# Tuning a minibinder against a RelE/ParE family toxin

The starting design is a 93-residue minibinder that lays two helices against a type II toxin-antitoxin system RelE/ParE family toxin from Gammaproteobacteria.

Target sequence, possibly one domain of the protein: MATLILHPEAEDDLERIWRLDRWAASRLIALLEEFEGNEGLLDRLSQNFFHREPPGQFDVQYWIEVRDTGRNVFRLKVWDANDQLLPYRVIYAYKPIEDEYHILAIAPREWDYDLEHKLSKRILQAYDEL

Starting binder: SDDEILELMARVLDILIDVVNRFFRSSNSNGTSSSSSFRRRLRKLMKKAVEEFRAVLEFLKNSSSDGDERRIYLEILEERLEELEEKLKELEQ

Modelled complex:
């Protein structure tokens, strides 16, 4: 049975987003809870997939540059109920032996997966400590 | 504007109530292994959100006069917020 785990630093990210963008934060909370409550939906997070059905649109892709280093890290794009792409990306790791999904960060789109950014270093350190 | 704030609150409350209702459905399924750590963290975030909405709602209620059409809408939001507060307290048991 798959498990969804919210890393403390990602929880801090989500709390920060709540203060800046309550709409986006609530949509993220709702979608993450949908993953927790629906094992079939959660299983789609382990491979590239663009979901366009209820409970909402999301797009899963490997973070290619990080995967090339041997890390099983994904990026998630989320749309709101008005078909607007949220300006945040959910970054998570999948641990296949444990069957665990670890949400490591919820990043603003301006971060743009920049490996030199301090957030990228934070994410990779969190991954390496799993 | 106050109207934009109220619309945002209504939309967000609807979302959060749906999330919490799913918690109850999961808890009532008997034998469902709890991913309680994740939901506990989400519940913590939702409690902080509700405290913020309560403060905003009380501020707006105190700044409105009797007979204001907005007052009826504030009462509807009050009922929705109370529902969410009660459900979050029930999940702590």
């Amino acid at each position: 049975m798959a498990t969804l785990i919210l890393h403390p630093e990602a929880e801090d990210d989500l709390e920060r987003i709540w203060r800046l963008d309550r709409w986006a934060a609530s949509r993220l909370i709702a979608l993450l809870e949908e993953f927790e409550g629906n094992e079939g939906l959660l299983d789609r997070l382990s491979q590239n997939f663009f979901h366009r059905e209820p409970p909402g649109q999301f797009d899963v892709q490997y973070w290619i540059e990080v995967r090339d280093t041997g890390r099983n890290v994904f990026r998630l794009k989320v749309w709101d109920a008005n078909d607007q792409l949220l300006p945040y990306r959910v970054i998570y790791a999948y641990k296949p032996i444990e069957d665990e999904y670890h949400i490591l960060a919820i990043a603003p789109r301006e971060w743009d997966y920049d490996l030199e950014h301090k957030l990228s270093k934070r994410i990779l350190q969190a991954y390496d400590e799993l | 504007s106050d109207d934009e704030i109220l619309e945002l609150m209504a939309r967000v409350l609807d979302i959060l109530i749906d999330v919490v209702n799913r918690f109850f459905r999961s808890s009532n399924s008997n034998g469902t292994s709890s991913s309680s750590s994740f939901r506990r963290r989400l519940r913590k975030l939702m409690k902080k959100a509700v405290e913020e909405f309560r403060a905003v709602l009380e501020f707006l209620k105190n700044s409105s006069s009797d007979g204001d059409e907005r007052r009826i809408y504030l009462e509807i939001l009050e009922e929705r917020l109370e529902e969410l507060e009660e459900k979050l307290k029930e999940l702590e048991q």

The binder's first helix runs from the target's Trp23 toward Glu33 and Glu34. Its second reaches from the target's Leu4 and Leu6, past Glu11 and Glu15, to Trp18. Every structure and outcome here is computed, with no measured affinity behind it. Each step makes one or two substitutions in the reference, meaning the best design so far.

## Ser26 to Arg

If you tried Ser26 to Arg, what outcome would you anticipate? A predicted improvement. The serine, on the first helix, has no lasting contact with the target. Arginine forms salt bridges with the target's Glu33 and Glu34, hydrogen-bonds to the Glu33 backbone and rests against Gly37. Meanwhile, the binder's Arg39 switches its salt bridge from Glu33 to Glu36. A long, positive side chain seems well suited to this acidic patch, and the variant becomes the reference.

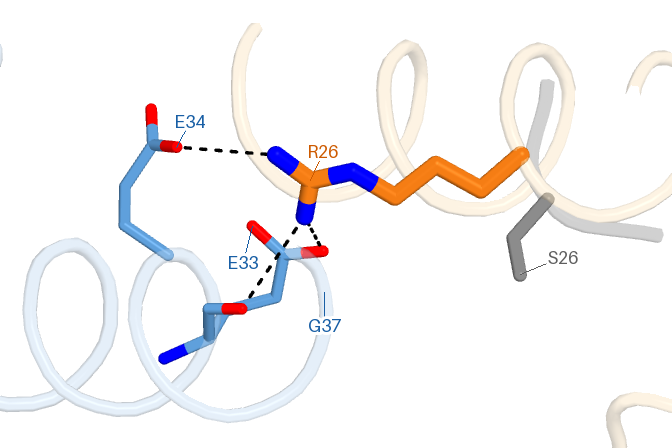
Binder Ser26 (gray, the old side chain) to Arg (orange, the new one), with the target's Glu33, Glu34 and Gly37 in blue. Here and below, any dashes link polar atoms that lie close in one sampled model; some don't hold up in repeat predictions, and the text doesn't count them.

## Arg22 to Leu

Would the Arg22 to Leu variant outcompete the reference? No, it is predicted to lose badly. The binder's Arg22, a turn from Arg26, pairs with the target's Glu33 and Glu34 and hydrogen-bonds to the Ala30 backbone. Leucine can do neither, which may explain the drop, but the variant cannot be placed reliably enough to read its contacts.

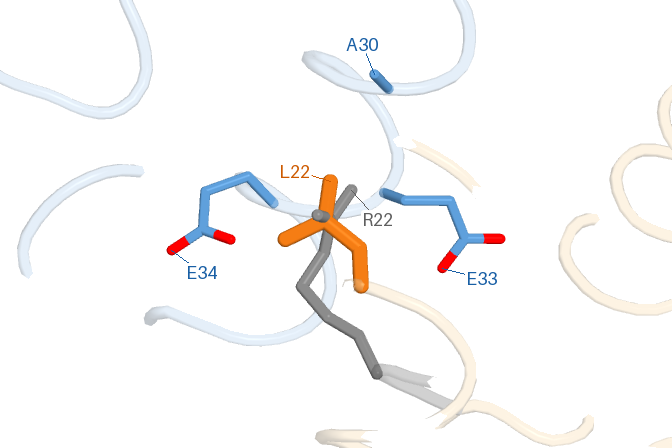
Binder Arg22 to Leu, with the target's Ala30, Glu33 and Glu34.

## Ser37 to Asn

Is the binder improved by Ser37 to Asn? It appears not; predicted binding worsens. Neither side chain at this second-helix position touches the target consistently. The binder's Leu16 picks up contact with the target's Trp18, but the contacts don't explain the decline.

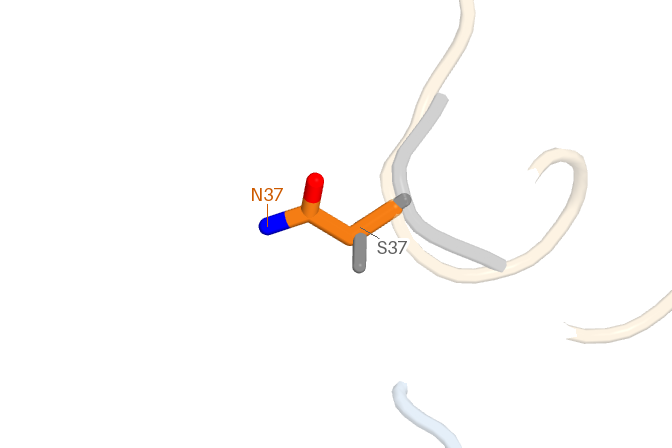
Binder Ser37 to Asn, with no target residue near enough to draw.

## Arg26 to Met and Arg39 to Lys

Would a variant with Arg26 to Met and Arg39 to Lys bind less well than the reference? Yes, it is expected to. Methionine still touches the target's Gly37 but gives up the salt bridges to Glu33 and Glu34 and the backbone hydrogen bond. Lysine, on the second helix, preserves the packing and charge pairing with the target's Glu36. Position 26 is the likelier culprit, though the paired substitutions leave that unproven.

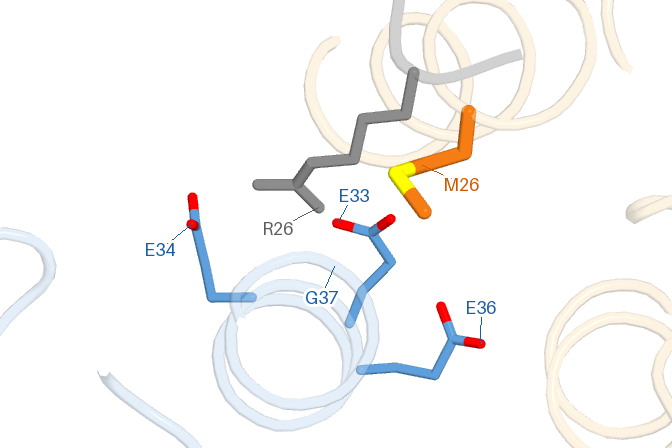
Binder Arg26 to Met, with the target's Glu33, Glu34, Glu36 and Gly37.

## Arg26 to His

Quick check on Arg26 to His: gain, loss, or wash? A predicted loss. Histidine, shorter and usually uncharged, only grazes the target's Glu33 and Gly37. With serine and methionine also falling short of arginine, the position seems to want both reach and positive charge.

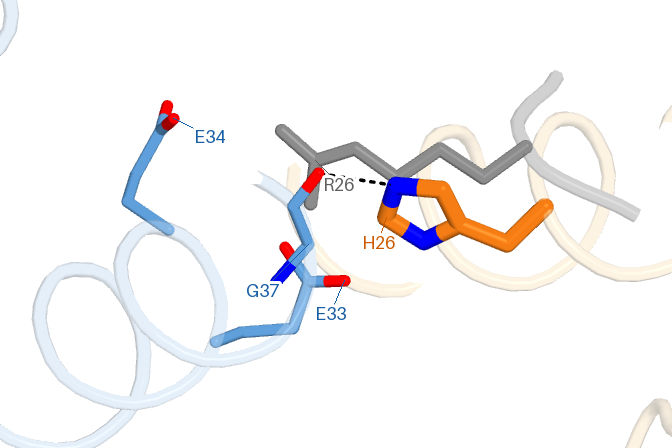
Binder Arg26 to His, with the target's Glu33, Glu34 and Gly37.

## Phe23 to Met

What would you expect from Phe23 to Met? An improvement in predicted binding. Both side chains lie against the target's Glu33 from the first helix, so the contacts offer no clear reason. Flexible methionine may settle beside the glutamate more easily than a rigid ring does. The reference now carries Met23 and Arg26.

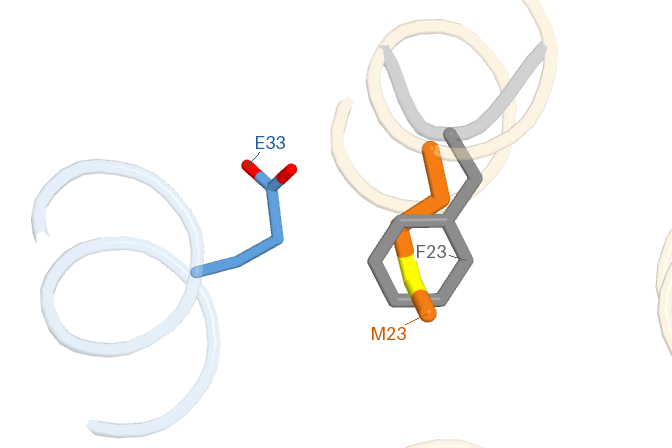
Binder Phe23 to Met, with the target's Glu33.

## Phe38 to Tyr

Would Phe38 to Tyr beat the reference? No, it is modelled as far weaker. The phenylalanine, on the second helix, nestles among the target's Leu4, Leu6, Leu32 and Glu36. Tyrosine loses Leu6 while hydrogen-bonding to Glu33 and to the backbone of Leu32 and Glu33. The binder's Arg22 also loses its hold on Glu33. The added hydroxyl may fit this largely greasy pocket poorly, at a cost the new hydrogen bonds cannot repay.

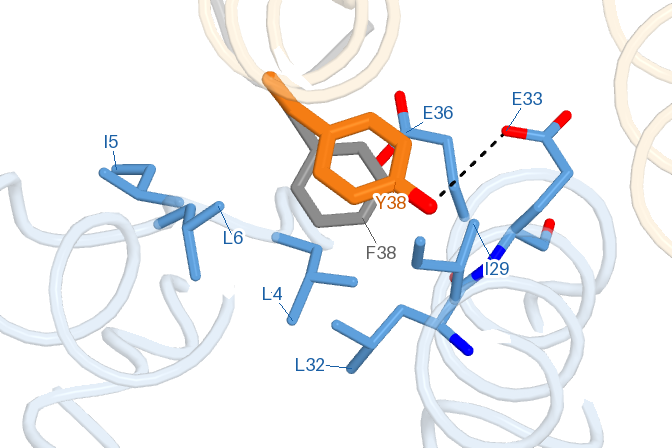
Binder Phe38 to Tyr, with target residues including Leu4, Leu6, Leu32, Glu33 and Glu36.

## Asp18 to Asn

Does Asp18 to Asn improve the binder? It appears not; predicted binding is about the same. Neither residue at this first-helix position makes a stable contact, so the target probably feels little of the lost charge. The reference keeps its aspartate.

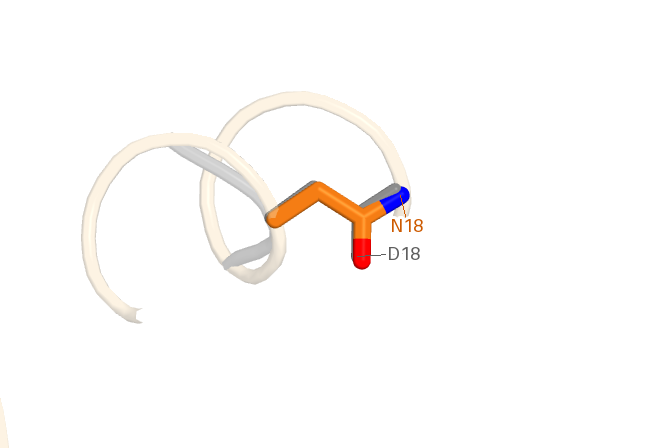
Binder Asp18 to Asn, with no target residue within drawing range.

## Lys48 to Glu and Glu52 to Arg

Would Lys48 to Glu together with Glu52 to Arg bind less well than the reference? Yes, far less well, by prediction. On the binder's second helix, Lys48 pairs with the target's Glu15, while Glu52 pairs with the target's Arg22 and both packs against and hydrogen-bonds to Trp18. Reversing the charges removes these contacts, leaving Glu48 near the target's Glu15 and Arg52 near its Arg19. Repulsion plausibly adds to the damage, but neither substitution can be blamed alone.

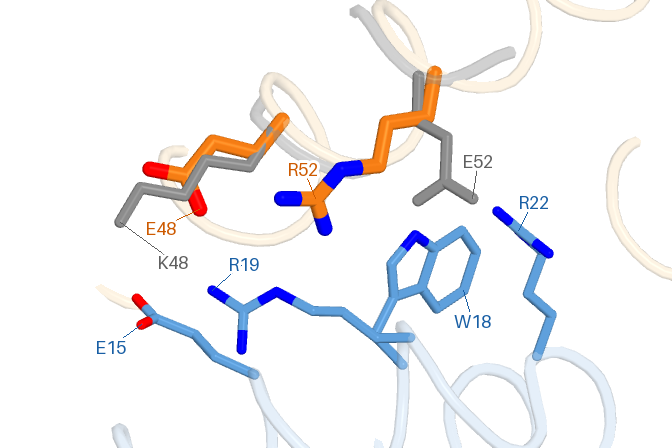
Binder Lys48 to Glu and Glu52 to Arg, with the target's Glu15, Trp18, Arg19 and Arg22.

## Glu52 to Leu

Gain, loss, or wash for Glu52 to Leu? A large predicted loss. Leucine still leans on the target's Trp18, but cannot hydrogen-bond to it or pair with the target's Arg22. The neighboring binder residue, Phe53, loses its contact with Trp18 too. Packing alone seems insufficient here; the acidic group probably matters.

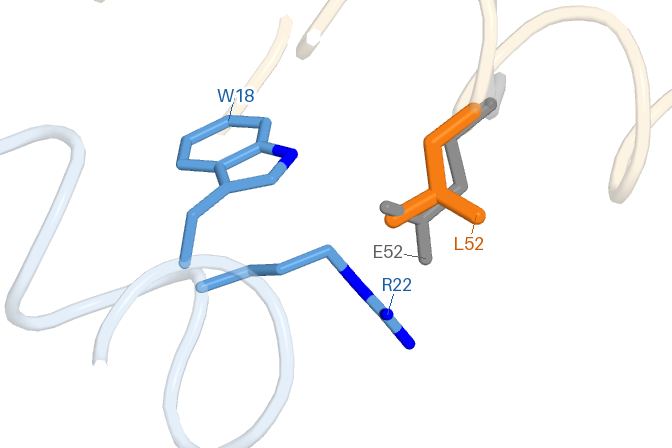
Binder Glu52 to Leu, with the target's Trp18 and Arg22.

## Leu16 to Val

What outcome would you anticipate for Leu16 to Val? A predicted decline. The leucine, on the first helix, only brushes the target's Ser26 and Ile29, and valine only brushes Trp18. The binder's Val12 shifts from the target's Ser26 to its Arg22. These light contacts explain little, though a smaller side chain less suited to helices may unsettle the binder itself.

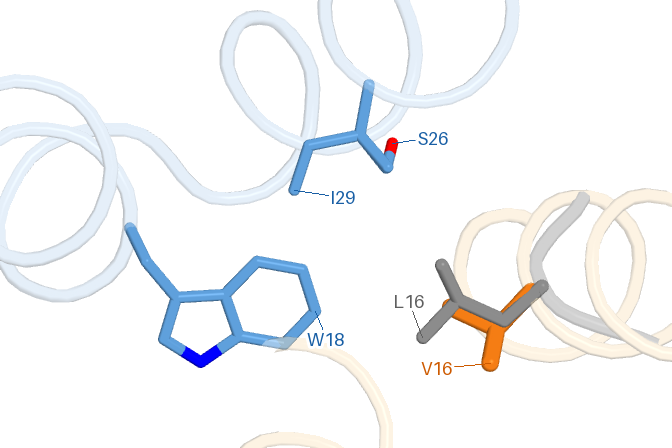
Binder Leu16 to Val, with the target's Trp18, Ser26 and Ile29.

## Arg22 to Ser

Would the Arg22 to Ser variant outcompete the reference? No, it is expected to fall far behind. Serine hydrogen-bonds to the target's Glu33, but the salt bridges to Glu33 and Glu34 and the bond to the Ala30 backbone are gone. A greasy replacement and a small polar one both fare badly, suggesting that arginine's length and charge anchor this helix.

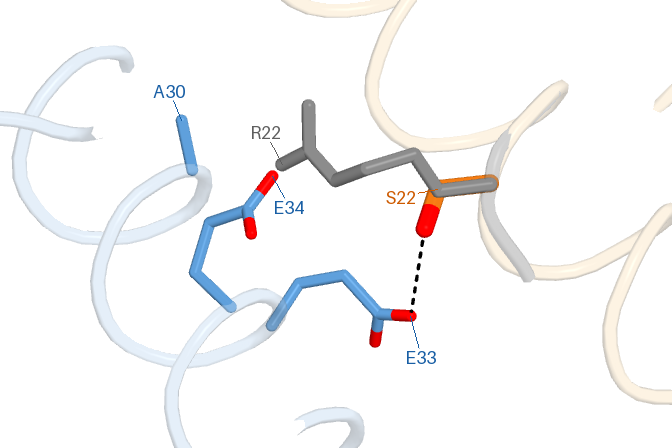
Binder Arg22 to Ser, with the target's Ala30, Glu33 and Glu34.

## Arg39 to Ser

Is the binder improved by Arg39 to Ser? Apparently not; the prediction hardly moves. Serine gives up the salt bridge and scarcely reaches the target's Glu36, and the binder's Arg26 loses its backbone hydrogen bond to Glu33. The binder's Ser36 gains a hydrogen bond to Glu36, perhaps compensating. Arg39 stays in the reference but looks dispensable.

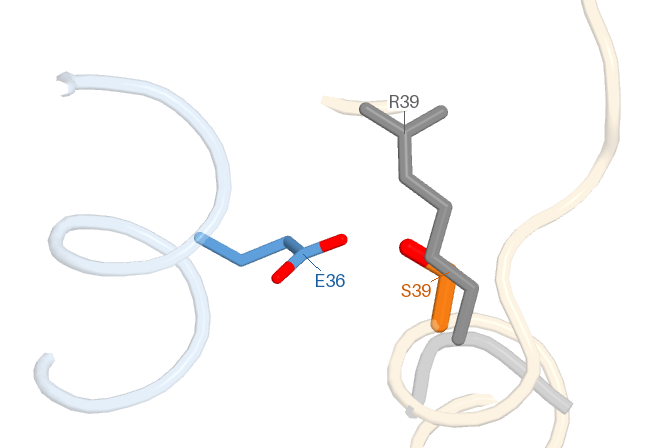
Binder Arg39 to Ser, with the target's Glu36.

## Ile15 to Lys

Would Ile15 to Lys bind less well than the reference? Yes, according to the prediction. The isoleucine, on the first helix, packs against the target's Trp23 and Ser26. Lysine keeps both and adds Ala30, yet its charge finds no partner. An unpaired charge may be costly on a surface that suits a hydrophobic side chain.

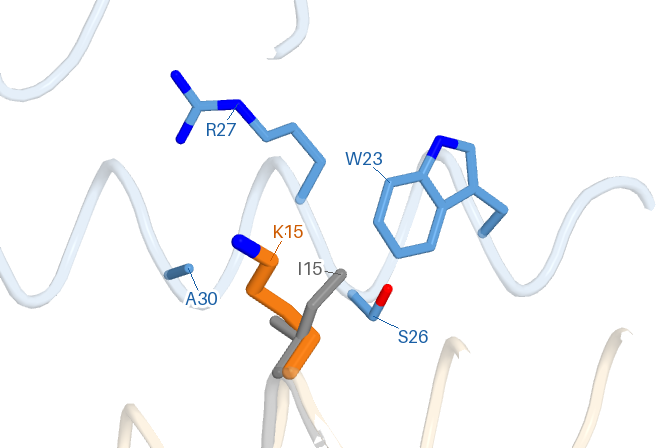
Binder Ile15 to Lys, with the target's Trp23, Ser26, Arg27 and Ala30.

## Phe38 to Trp

Quick check on Phe38 to Trp: gain, loss, or wash? A heavy loss in predicted binding. Tryptophan keeps the target's Leu6, Leu32 and Glu36, but trades Leu4 for Glu33. Nearby, the binder's Arg39 lets go of Glu36 and its Leu42 lets go of Glu33. Together with the tyrosine result, this suggests a pocket with little room beyond a plain phenyl ring.

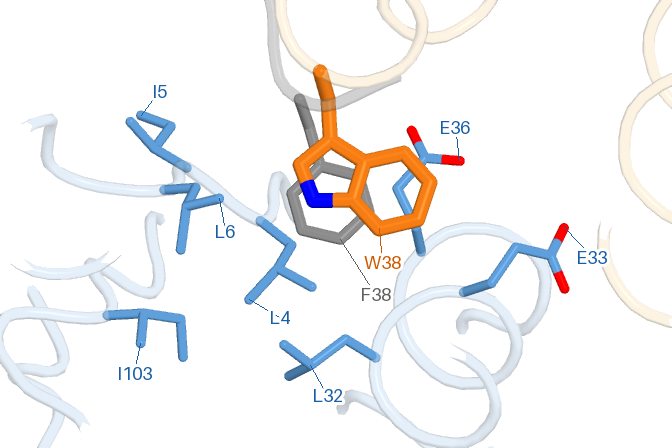
Binder Phe38 to Trp, with target residues including Leu4, Leu6, Leu32, Glu33 and Glu36.

## Phe53 to Trp

If you tried Phe53 to Trp, what would you expect? A decline in modelled binding. At this second-helix position, tryptophan retains phenylalanine's contact with the target's Trp18 and also reaches the target's Arg22. The contacts don't account for the result, though the larger ring may fit awkwardly.

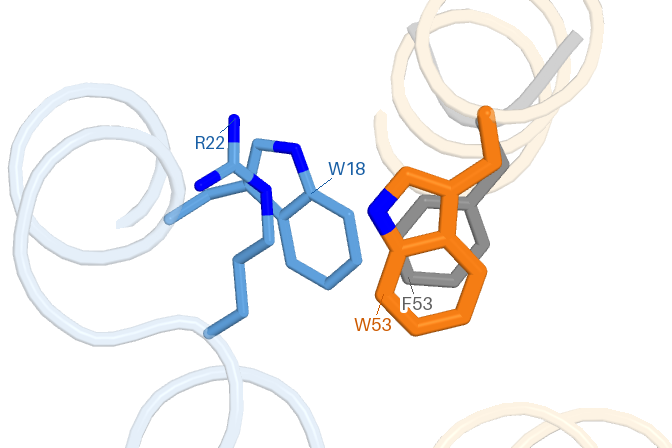
Binder Phe53 to Trp, with the target's Trp18 and Arg22.

## Arg11 to Glu and Met46 to Asn

Would Arg11 to Glu combined with Met46 to Asn outcompete the reference? No, it is predicted to lose by a wide margin. The binder's Arg11, on the first helix, lies against the target's Trp23, and Met46, on the second, against Ile29. Both replacements make only glancing contact, and the binder's Ile15 also comes away from Trp23. Shorter polar side chains probably cover these hydrophobic residues poorly, though their separate effects are unknown.

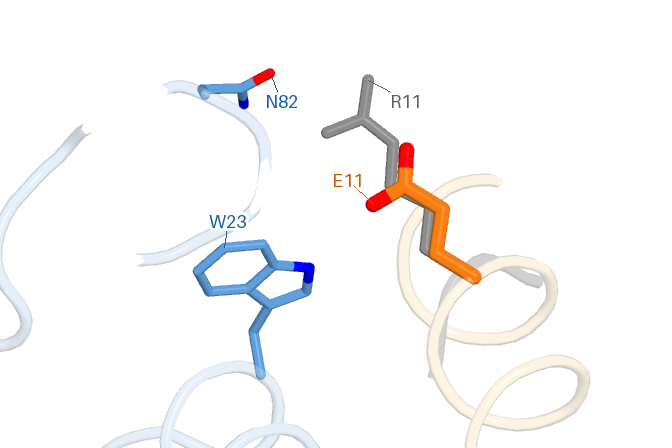
Binder Arg11 to Glu, with the target's Trp23 and Asn82.

## Lys48 to Leu and Glu52 to Asp

Is the binder improved by Lys48 to Leu along with Glu52 to Asp? It appears so; predicted binding strengthens. Leucine packs against the target's Glu15 in place of lysine's salt bridge. Aspartate keeps glutamate's packing and hydrogen bond with Trp18 and its salt bridge to the target's Arg22, which the binder's Phe53 now touches as well. The shorter acid may draw the helix closer, or leucine may stabilize it; neither can be credited alone. Both are carried forward.

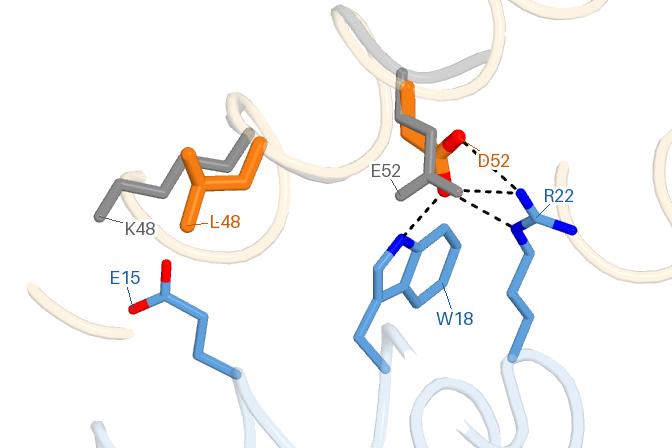
Binder Lys48 to Leu and Glu52 to Asp, with the target's Glu15, Trp18 and Arg22.

## What this target wants

The best design carries Phe23 to Met, Ser26 to Arg, Lys48 to Leu and Glu52 to Asp. It is predicted to bind far better than the starting design, with a confidently modelled interface.

Final binder: SDDEILELMARVLDILIDVVNRMFRRSNSNGTSSSSSFRRRLRKLMKLAVEDFRAVLEFLKNSSSDGDERRIYLEILEERLEELEEKLKELEQ

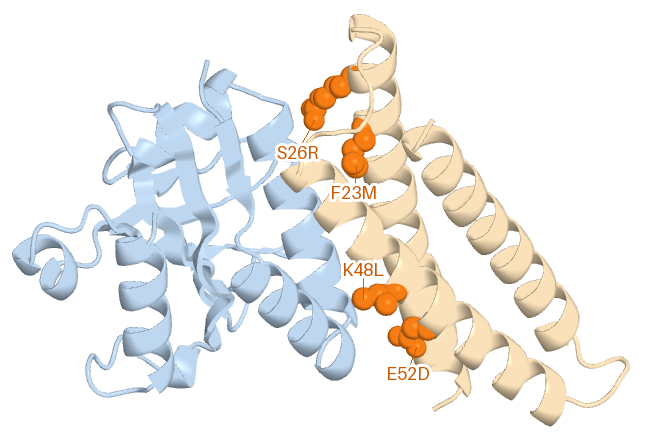
The final complex, with the target in pale blue, the binder in pale orange and the substituted side chains as orange spheres.

On the binder's first helix, the predictions favor arginines at 22 and 26, facing the target's Glu33 and Glu34, with methionine between them at 23. They prefer isoleucine to lysine at 15, against the target's Trp23, and leucine to valine at 16.

On the second helix, they favor phenylalanine at 38, among the target's leucines, and an acid at 52 that engages the target's Trp18 and Arg22. The best version pairs Asp52 with Leu48. Binder positions 18 and 39 tolerate the single substitutions tried.

The predictions argue against larger rings at binder positions 38 and 53, against shortening Arg11 and Met46 together, and against placing like charges near the target's Glu15 and Arg19. Above all, they favor keeping the binder's Arg22, Phe38 and the acid at 52.